Scientist: What stands out on this target is an aspartate beside a pair of glycines, a negative charge on a loop with little side-chain cover. The target is a 3D domain-containing protein from Chloroflexota, and the binder is an antibody Fv.

Target: MQDPVNEVLSYGTRLVYRTVDTPDGPREYWRKLRMYATSYHPAALGGDDVTATGARLTKGIVAINPRIVPYGTVLYVEGYGEGLAADTGGPRSTPYWIDLGYDDDNYRRWSRYVDVYLLAPPPENIPLLLP

Starting binder: VH: EVQLQQSGAELVKPGASVKLSCTASGFTHPVGILHWVKQRPEQGLEWIGRIRPSKGETKYDPKFQGKATITADTSSNTAYLQLSSLTSEDTAVYYCARSSKGGYWGQGTTLTVSS VL: DIVLTQSQKFMSTSVGDRVSVTCKASQNVDNELAWYQQKPGQSPKALIYSATNYASGVPDRFTGSGSGTDFTLTISNVQSEDLAEYFCQQLYSPPYTFGGGTKLEIK

The predicted pose of the binder on its target:
Amino acid sequence: MQDPVNEVLSYGTRLVYRTVDTPDGPREYWRKLRMYATSYHPAALGGDDVTATGARLTKGIVAINPRIVPYGTVLYVEGYGEGLAADTGGPRSTPYWIDLGYDDDNYRRWSRYVDVYLLAPPPENIPLLLP
Amino acid sequence: EVQLQQSGAELVKPGASVKLSCTASGFTHPVGILHWVKQRPEQGLEWIGRIRPSKGETKYDPKFQGKATITADTSSNTAYLQLSSLTSEDTAVYYCARSSKGGYWGQGTTLTVSS
Amino acid sequence: DIVLTQSQKFMSTSVGDRVSVTCKASQNVDNELAWYQQKPGQSPKALIYSATNYASGVPDRFTGSGSGTDFTLTISNVQSEDLAEYFCQQLYSPPYTFGGGTKLEIK
Repeated sequence: MQDPVNEVLSYGTRLVYRTVDTPDGPREYWRKLRMYATSYHPAALGGDDVTATGARLTKGIVAINPRIVPYGTVLYVEGYGEGLAADTGGPRSTPYWIDLGYDDDNYRRWSRYVDVYLLAPPPENIPLLLP
Repeated sequence: EVQLQQSGAELVKPGASVKLSCTASGFTHPVGILHWVKQRPEQGLEWIGRIRPSKGETKYDPKFQGKATITADTSSNTAYLQLSSLTSEDTAVYYCARSSKGGYWGQGTTLTVSS
Repeated sequence: DIVLTQSQKFMSTSVGDRVSVTCKASQNVDNELAWYQQKPGQSPKALIYSATNYASGVPDRFTGSGSGTDFTLTISNVQSEDLAEYFCQQLYSPPYTFGGGTKLEIK
């Protein structure tokens, strides 16, 4: 587990970045989460491809719990690639879920826990203590 | 926070037309797809059609062609269902709905066609 | 048109039980099936989309499974508030038809 962020304060506190290897080379991340991953695509939603933030649902768009992962966060999931947090909607039983967006023609089913790396730079207004 | 608010109950005579509305609130952008659904106790849920408000693009169940007309006004984020040549078979609760992962249903509008 | 058959129109169970509601499609719909809950006097509420994915705010005791033509909604640890009618809907091909519904009664 990453060092806790208990030392993160609103002033003067800096995040400790670590590195994850990706197919595009090493990337710095500021948080690593274990999340239950599923996947979705427009056709399974009746053709609706407009996300909660108004973005178009394509491969590279992910849905998250905004209380855990702020909108605009860029993240990495091995086997999926880079994702942008731009949608929401998920279970109440756990806040640690992610839904991996796809186009209709490249859809792959996900149904397992994955490591999610929140890539640097972090969103500007992160909470003092991350949940 | 996201809400689909539907217009109030309607009591109309056979042969008339009616226009029901559904307004999406809590969005900072136009909704992607809105569906209209009819519910009668003995016939369950019937999909009427859908609209993509940004393009005005519609699809209908063939059995509602000529009966139902779906339109939208993107400036007010409102979709409409117009039903023409009303008969007792049109007495039902009508819902608007989104099928997206954050989707939900409006509260329903009761239409009564009194012969 | 794709016909969705929910073979059990009525089901009766007790608090704490596990119950399964089935939905069979007349042809392949891949994973493009949703489940809804409608409590008496209320509008429908989404439970499951894409056959297995939880809709917003849904407890994990509601589980969707299946693909293709055979789908199941399983309710584990049934609660008294689960008294409702349950519908499936396919989103594979217009018209986006619904199953006939399964009314769950709690003893």

I number every chain sequentially from its first residue and mark the binder's chains H: and L:. The aspartate is D48 on the target. What holds it in the starting design, and what are we judging by?

Colleague: Everything here is computed, not measured: the structures are models, and each verdict reflects how a structure prediction model scores the variant's interface. Whether any design really binds is unknown.

In the starting model, H:R98 forms a salt bridge with the target's D48 and H:I33 packs against it. H:K101 pairs with the target's D99, and H:H29 hydrogen-bonds to the backbone of T51 and A52. The light chain covers A43 to G46 and reaches T38, S39, P91 and Y107.

Scientist: Trial 1 pairs L:E32F in CDR-L1 with L:L91S in CDR-L3. How does it fare?

Colleague: It underperforms in silico by a wide margin, so the starting design remains the working design. L:E32 packs on the target's A43 and A44, and L:L91 on L45 and G46. Neither replacement is placed with confidence. Serine offers much less nonpolar surface than leucine, which may hurt, but the pair doesn't show which change matters.

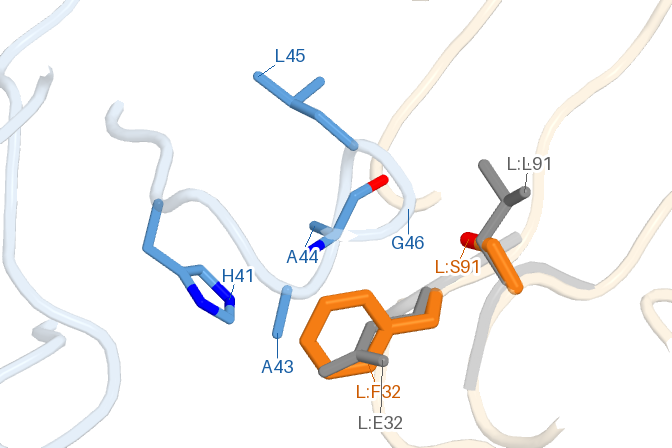
Close-up of L:E32F and L:L91S, laid onto the earlier design's pose, near the target's H41, A43, A44, L45 and G46; the old side chains are gray, the new ones orange and the target's residues blue. The close-ups each come from a single predicted structure, whose polar contacts are dashed; the description keeps to bonds found in a majority of the models.

Scientist: Trial 2 combines H:I33Y in CDR-H1 with L:E32Y. Does an aromatic ring at each site help?

Colleague: The pair is inferior by the score, and neither change is kept. H:Y33 packs on the target's G47 instead of D48. L:Y32 gains a hydrogen bond to H41 and keeps its packing on A44. Elsewhere, H:R52 loses its bond to the backbone of G47, and H:H29 loses one to A52. Those losses may outweigh the gains.

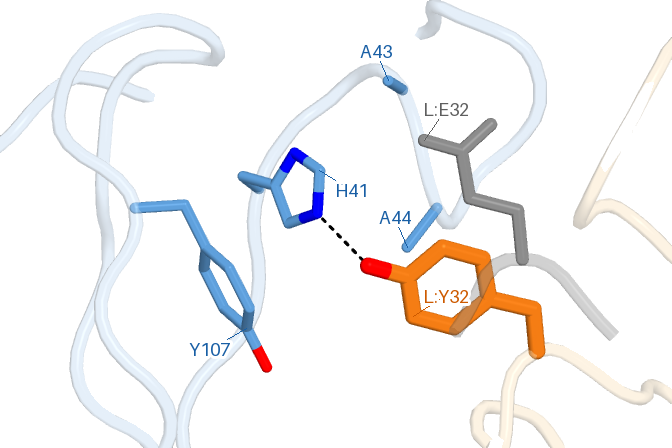
Close-up of L:E32Y near the target's H41, A43, A44 and Y107.

Scientist: Trial 3 takes H:R52K in CDR-H2 and H:S99G in CDR-H3. What happens?

Colleague: This one is expected to be a weaker binder, and the working design stands. H:R52 bonds to the backbone of the target's G47 and forms a salt bridge with D49, while the side chain of H:S99 bonds to the backbone of L45. The model gives no reliable placement for either new residue. Lysine keeps arginine's positive charge, so lost charge doesn't explain the result.

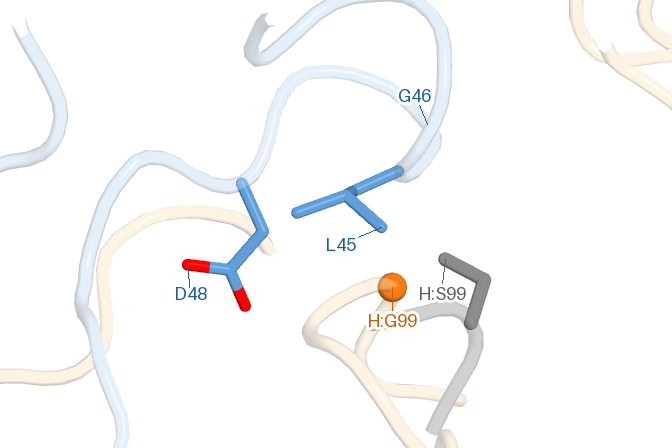
Close-up of H:S99G near the target's L45, G46 and D48.

Scientist: Trial 4 puts two arginines into CDR-L2, L:S50R and L:N53R. And the outcome?

Colleague: By the score, the double arginine is far inferior, so both changes are dropped. L:S50 only grazes the target's A44, but L:N53 packs on T38 and bonds to the backbone of S39. Neither arginine settles into a dependable position. Two long, charged side chains in place of small polar ones may simply fit poorly here.

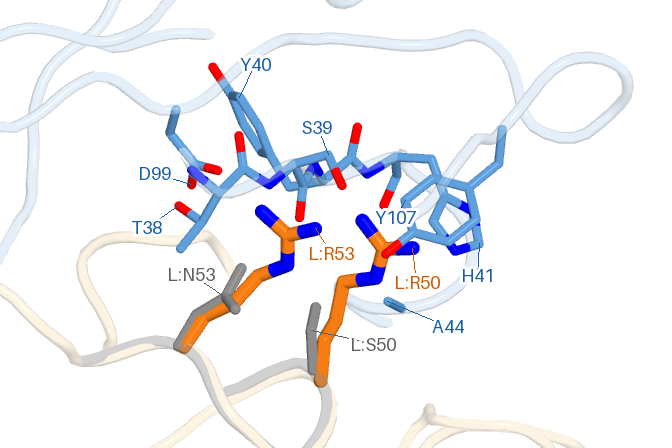
Close-up of L:N53R and L:S50R, laid onto the earlier design's pose, near the target's T38, S39, Y40, H41, A44, D99 and Y107.

Scientist: Trial 5 returns to two of those positions with H:S99M and L:N53W. Does extra bulk pay?

Colleague: No, the variant underperforms heavily in silico, and nothing carries forward. The contacts at stake are the serine's bond to the backbone of the target's L45 and the asparagine's hold on T38 and S39. The model is unsure where either large side chain goes. Tryptophan's size may be a problem at L:53, though H:S99M could be equally to blame.

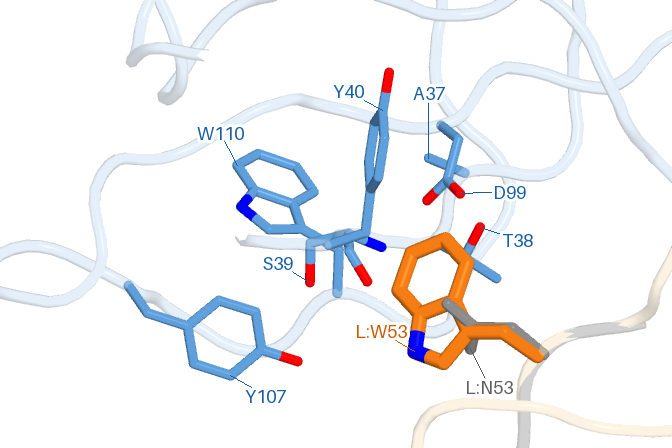
Close-up of L:N53W, laid onto the earlier design's pose, near the target's A37, T38, S39, Y40, D99, Y107 and W110.

Scientist: Trial 6 makes two positions nonpolar: H:H29V in CDR-H1 and L:N53L. What do the predictions say?

Colleague: They expect a much weaker binder, so the working design is unchanged. H:H29 bonds to the backbone of the target's T51 and A52 and packs on G54; L:N53 has its contacts with T38 and S39. Neither new residue has a trustworthy pose. Valine and leucine side chains can't hydrogen-bond, which probably costs something at this polar edge.

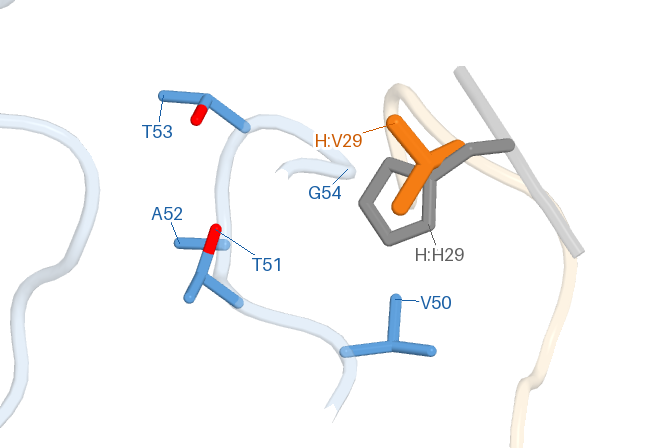
Close-up of H:H29V, laid onto the earlier design's pose, near the target's V50, T51, A52, T53 and G54.

Scientist: Trial 7 goes the other way, with polar amides at H:I33Q and H:S99N. Is that any better?

Colleague: It is worse by a large margin on the score, and both amides are discarded. Isoleucine at H:33 packs on the target's D48, and H:S99 bonds to the backbone of L45. With the amides in, neither contact is predicted with confidence. Glutamine gives up isoleucine's nonpolar surface, a possible cause, but the two changes aren't separated.

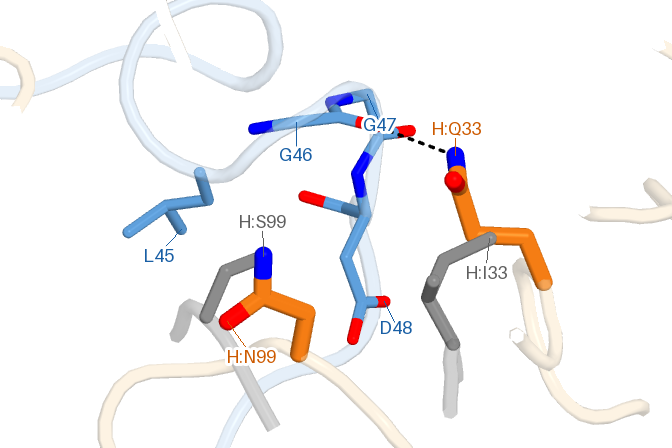
Close-up of H:I33Q and H:S99N near the target's L45, G46, G47 and D48.

Scientist: Trial 8 is a pair of light-chain changes, L:N31S in CDR-L1 and L:S56H in CDR-L2. How does it score?

Colleague: It underperforms in silico, and the working design holds. Yet the contacts look respectable: L:S31 trades the bond to the target's Y107 for one to R109, L:H56 packs on R92, and L:E32 gains a bond to H41. The contacts don't explain the loss, which is a warning against judging a design by its list of bonds.

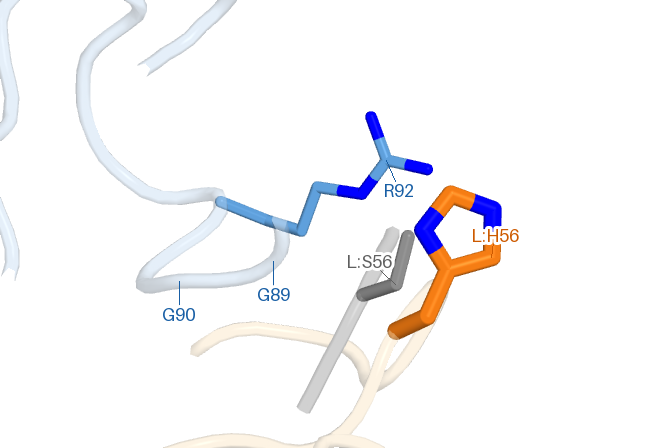
Close-up of L:S56H near the target's G89, G90 and R92.

Scientist: Trial 9 removes a hydroxyl with L:Y54F and swaps a ring for a charge with L:Y96R. What is the verdict?

Colleague: The variant is expected to bind less strongly, so both tyrosines stay. L:F54 still packs on the target's P91, and L:R96 still packs on G46, just as the tyrosines do. With so little altered on paper, the contacts leave the result unexplained.

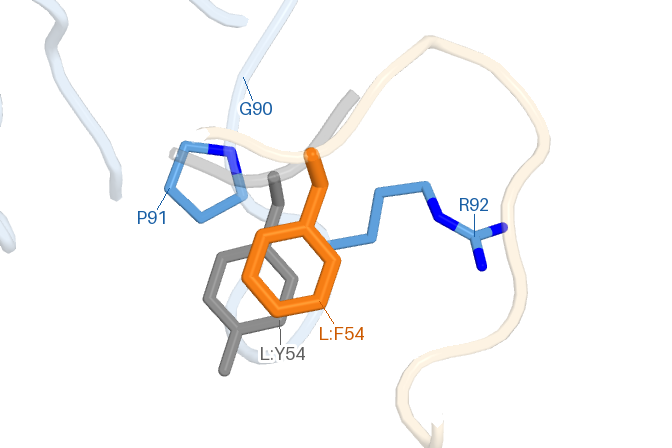
Close-up of L:Y54F near the target's G90, P91 and R92.

Scientist: Trial 10 has H:R50Y in CDR-H2 and L:L91Q in CDR-L3. Where does that land?

Colleague: Below the working design: it is inferior by the score and isn't adopted. H:R50 makes only slight contact with the target's G46, whereas L:L91 packs on L45 and G46. Both replacements are poorly resolved in the model. Glutamine is more polar than leucine, which may suit that packing less well, but H:R50Y could also contribute.

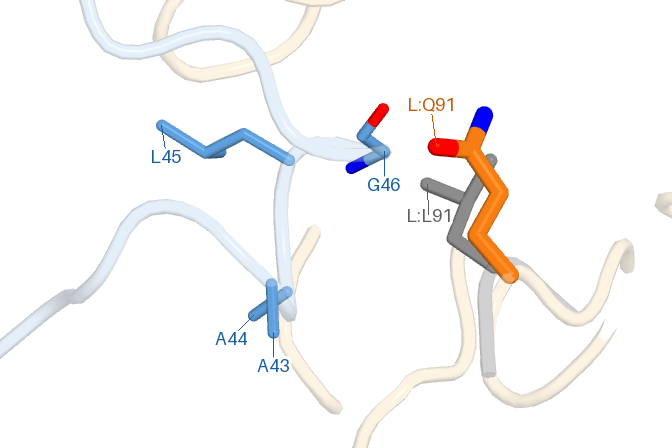
Close-up of L:L91Q, laid onto the earlier design's pose, near the target's A43, A44, L45 and G46.

Scientist: Trial 11 tries H:I33Y again, this time with H:S100Y in CDR-H3. Does the new partner matter?

Colleague: This pair outperforms the working design in silico, and both tyrosines carry forward. H:Y33 packs on the target's G47 and D48, and its backbone bonds to D48. H:S100 makes only light contact, but H:Y100 packs along L45, D48 to T51 and D87, with a hydrogen bond to D87. That large, partly polar ring probably helps, though its share isn't isolated.

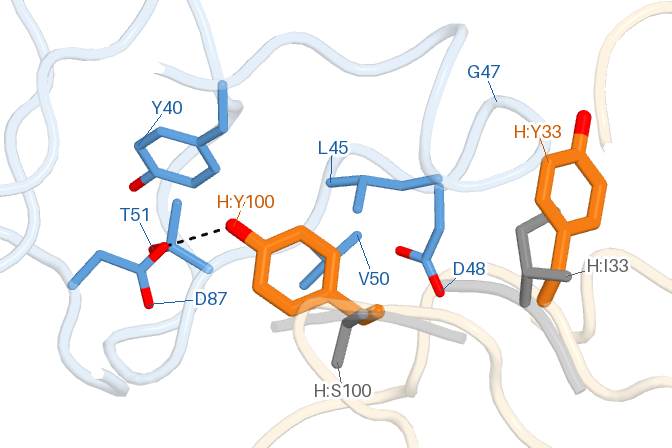
Close-up of H:S100Y and H:I33Y near the target's Y40, L45, G47, D48, V50, T51 and D87.

Scientist: On that new working design, trial 12 makes H:K101R in CDR-H3 and L:L91F. Do these conservative-looking swaps hold up?

Colleague: They don't; the variant is predicted to be a far weaker binder, and neither is kept. H:K101 packs on the target's Y40 and G89, bonds to the backbone of G89 and forms a salt bridge with D99. L:L91 packs on L45 and G46. Both new residues lack a clear position. Arginine is also positive, so charge alone evidently isn't enough if that change is responsible.

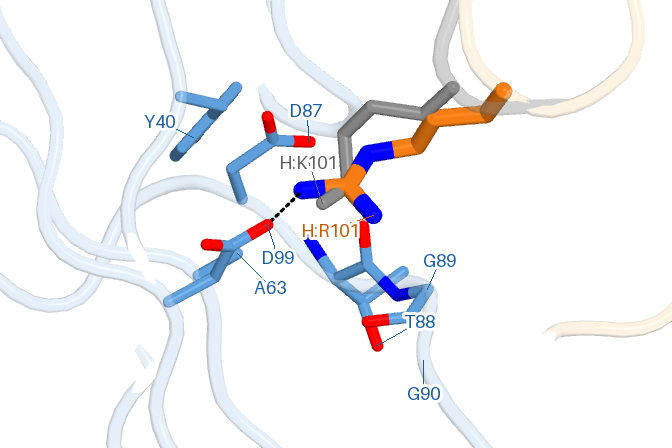
Close-up of H:K101R near the target's Y40, A63, D87, T88, G89, G90 and D99.

Scientist: Trial 13 tests H:R98I, right at the target's D48, together with L:N31L. What follows?

Colleague: A steep drop: the pair is greatly inferior by the score, and the working design keeps both original residues. H:R98 forms the salt bridge with D48 and bonds to the backbone of V50, while L:N31 bonds to H41 and Y107. Neither replacement is modelled convincingly. Isoleucine has no charge to offer D48, a likely part of the loss, with leucine's lack of polarity another candidate.

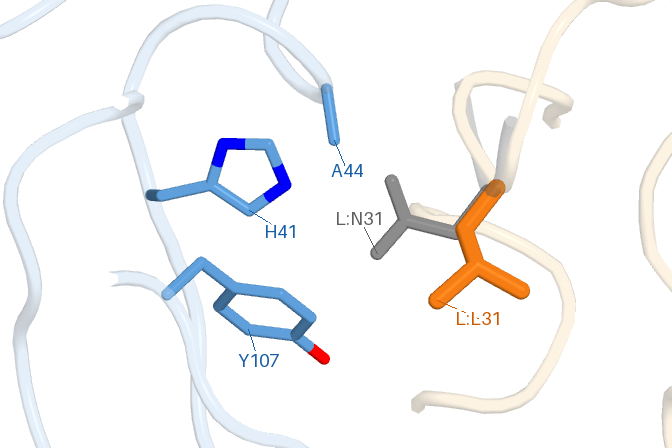
Close-up of L:N31L, laid onto the earlier design's pose, near the target's H41, A44 and Y107.

Scientist: Trial 14 joins H:V31Y in CDR-H1 to L:Y49P in the light-chain framework. Is there a gain?

Colleague: None; it falls far short of the working design in silico, and both changes are rejected. H:V31 has only a faint contact with the target's V50. L:Y49 does more, packing on L45 and bonding to D99. Neither substitute finds a confident place. Proline lacks tyrosine's ring and hydroxyl, so its loss may matter more, but that is an inference.

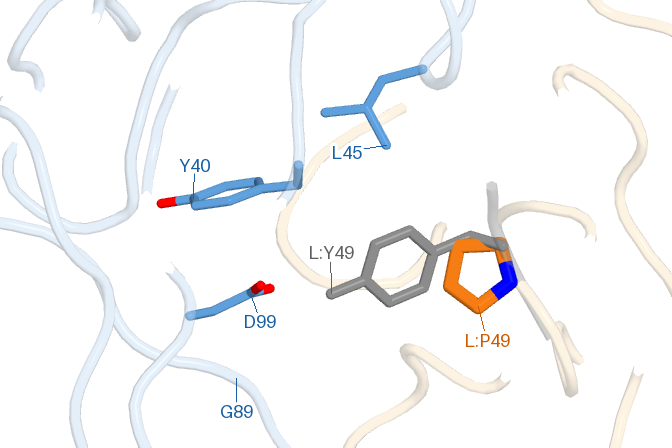
Close-up of L:Y49P, laid onto the earlier design's pose, near the target's Y40, L45, G89 and D99.

Scientist: Trial 15 trims the newer tyrosine with H:Y33A and brings back L:E32F. What does the model make of it?

Colleague: It ranks the variant as superior by the score, and both changes join the working design. The pose shifts. H:A33 still packs on the target's D48, with its backbone bond kept, and H:H35 now reaches the backbone of G46. L:F32 packs on Y40, H41, A44 and Y107, where L:E32 touches only A43 and A44. An aromatic ring suits those neighbors better than a charge, a plausible but unisolated reason.

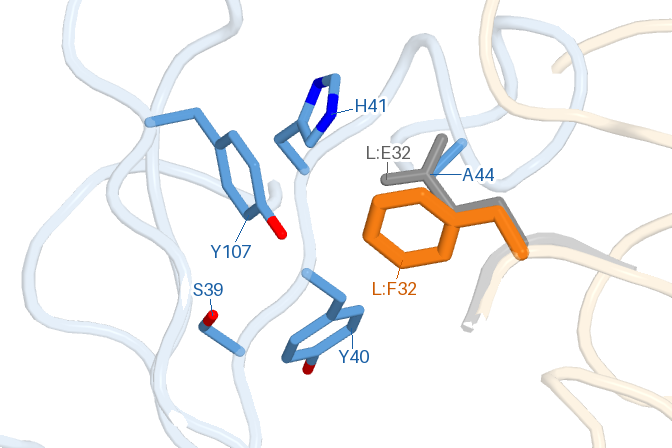
Close-up of L:E32F, with the old binder laid onto the new pose, near the target's S39, Y40, H41, A44 and Y107.

Scientist: Trial 16 alters neighbors in CDR-H3: H:S99I, and H:Y100S, which restores the starting serine. How does it compare?

Colleague: It is expected to be a stronger binder than the working design, so both changes are carried forward. That is surprising from the contacts. H:I99 has no steady contact with the target, and H:S100 packs only on D48, giving up the tyrosine's packing on L45, V50 and T51 and its bond to D87. The contacts don't account for the gain.

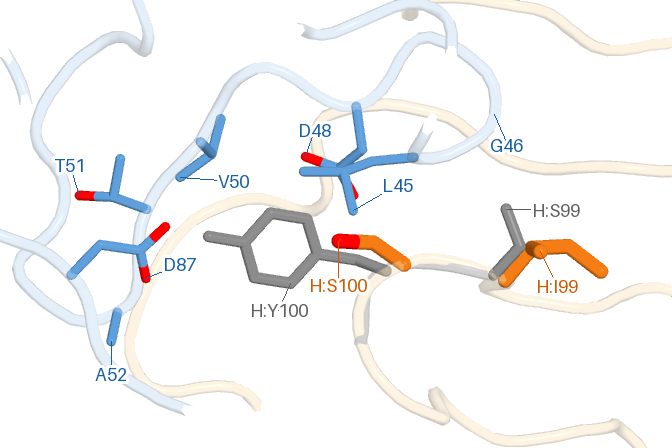
Close-up of H:Y100S and H:S99I near the target's L45, G46, D48, V50, T51, A52 and D87.

Scientist: Where does that leave the sequence, and how far is it from the start?

Colleague: The trial 16 design is the best overall, and it is predicted to be far better than the start. It differs by three residues: H:I33A, H:S99I and L:E32F.

Best design: VH: EVQLQQSGAELVKPGASVKLSCTASGFTHPVGALHWVKQRPEQGLEWIGRIRPSKGETKYDPKFQGKATITADTSSNTAYLQLSSLTSEDTAVYYCARISKGGYWGQGTTLTVSS VL: DIVLTQSQKFMSTSVGDRVSVTCKASQNVDNFLAWYQQKPGQSPKALIYSATNYASGVPDRFTGSGSGTDFTLTISNVQSEDLAEYFCQQLYSPPYTFGGGTKLEIK

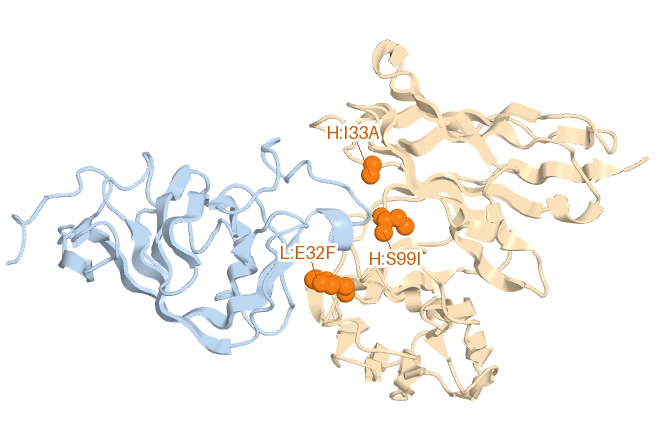
The whole final complex, with the target in pale blue, the binder in pale orange and the side chains that differ from the start as orange spheres.

Scientist: So what does this target want from a binder?

Colleague: On the heavy chain, the predictions favor positive charge facing the target's acidic residues. H:R98 pairs with D48, and H:K101 now pairs with D87. Replacing either coincides with a large predicted loss, though always alongside another change. H:H29 belongs at the T51 to G54 loop, where its side chain bonds to backbone.

H:33 seems to prefer a small residue next to G47 and D48: alanine is in the best design, tyrosine goes both ways depending on its partner, and glutamine fares badly. At H:99, isoleucine appears in a gain, while glycine, asparagine and methionine appear in losses. H:100 is a caution, since tyrosine arrives with one gain and leaves with another. More contacts don't guarantee a better prediction.

Scientist: And the light chain?

Colleague: An aromatic at L:32 can cover Y40, H41, A44 and Y107, but context matters: phenylalanine fails beside L:L91S, and tyrosine fails beside H:I33Y. Keep leucine at L:91, as serine, glutamine and phenylalanine all come with losses. Keep asparagine at L:53, where arginine, tryptophan and leucine do too. The tyrosines at L:49, L:54 and L:96 also look worth keeping.

Two charge pairs in the final model, L:D60 with the target's R92 and L:D30 with R109, look useful but are never tested by a change. What the predictions advise against is bulk or added charge in CDR-L2, and loss of the positive charge facing D48.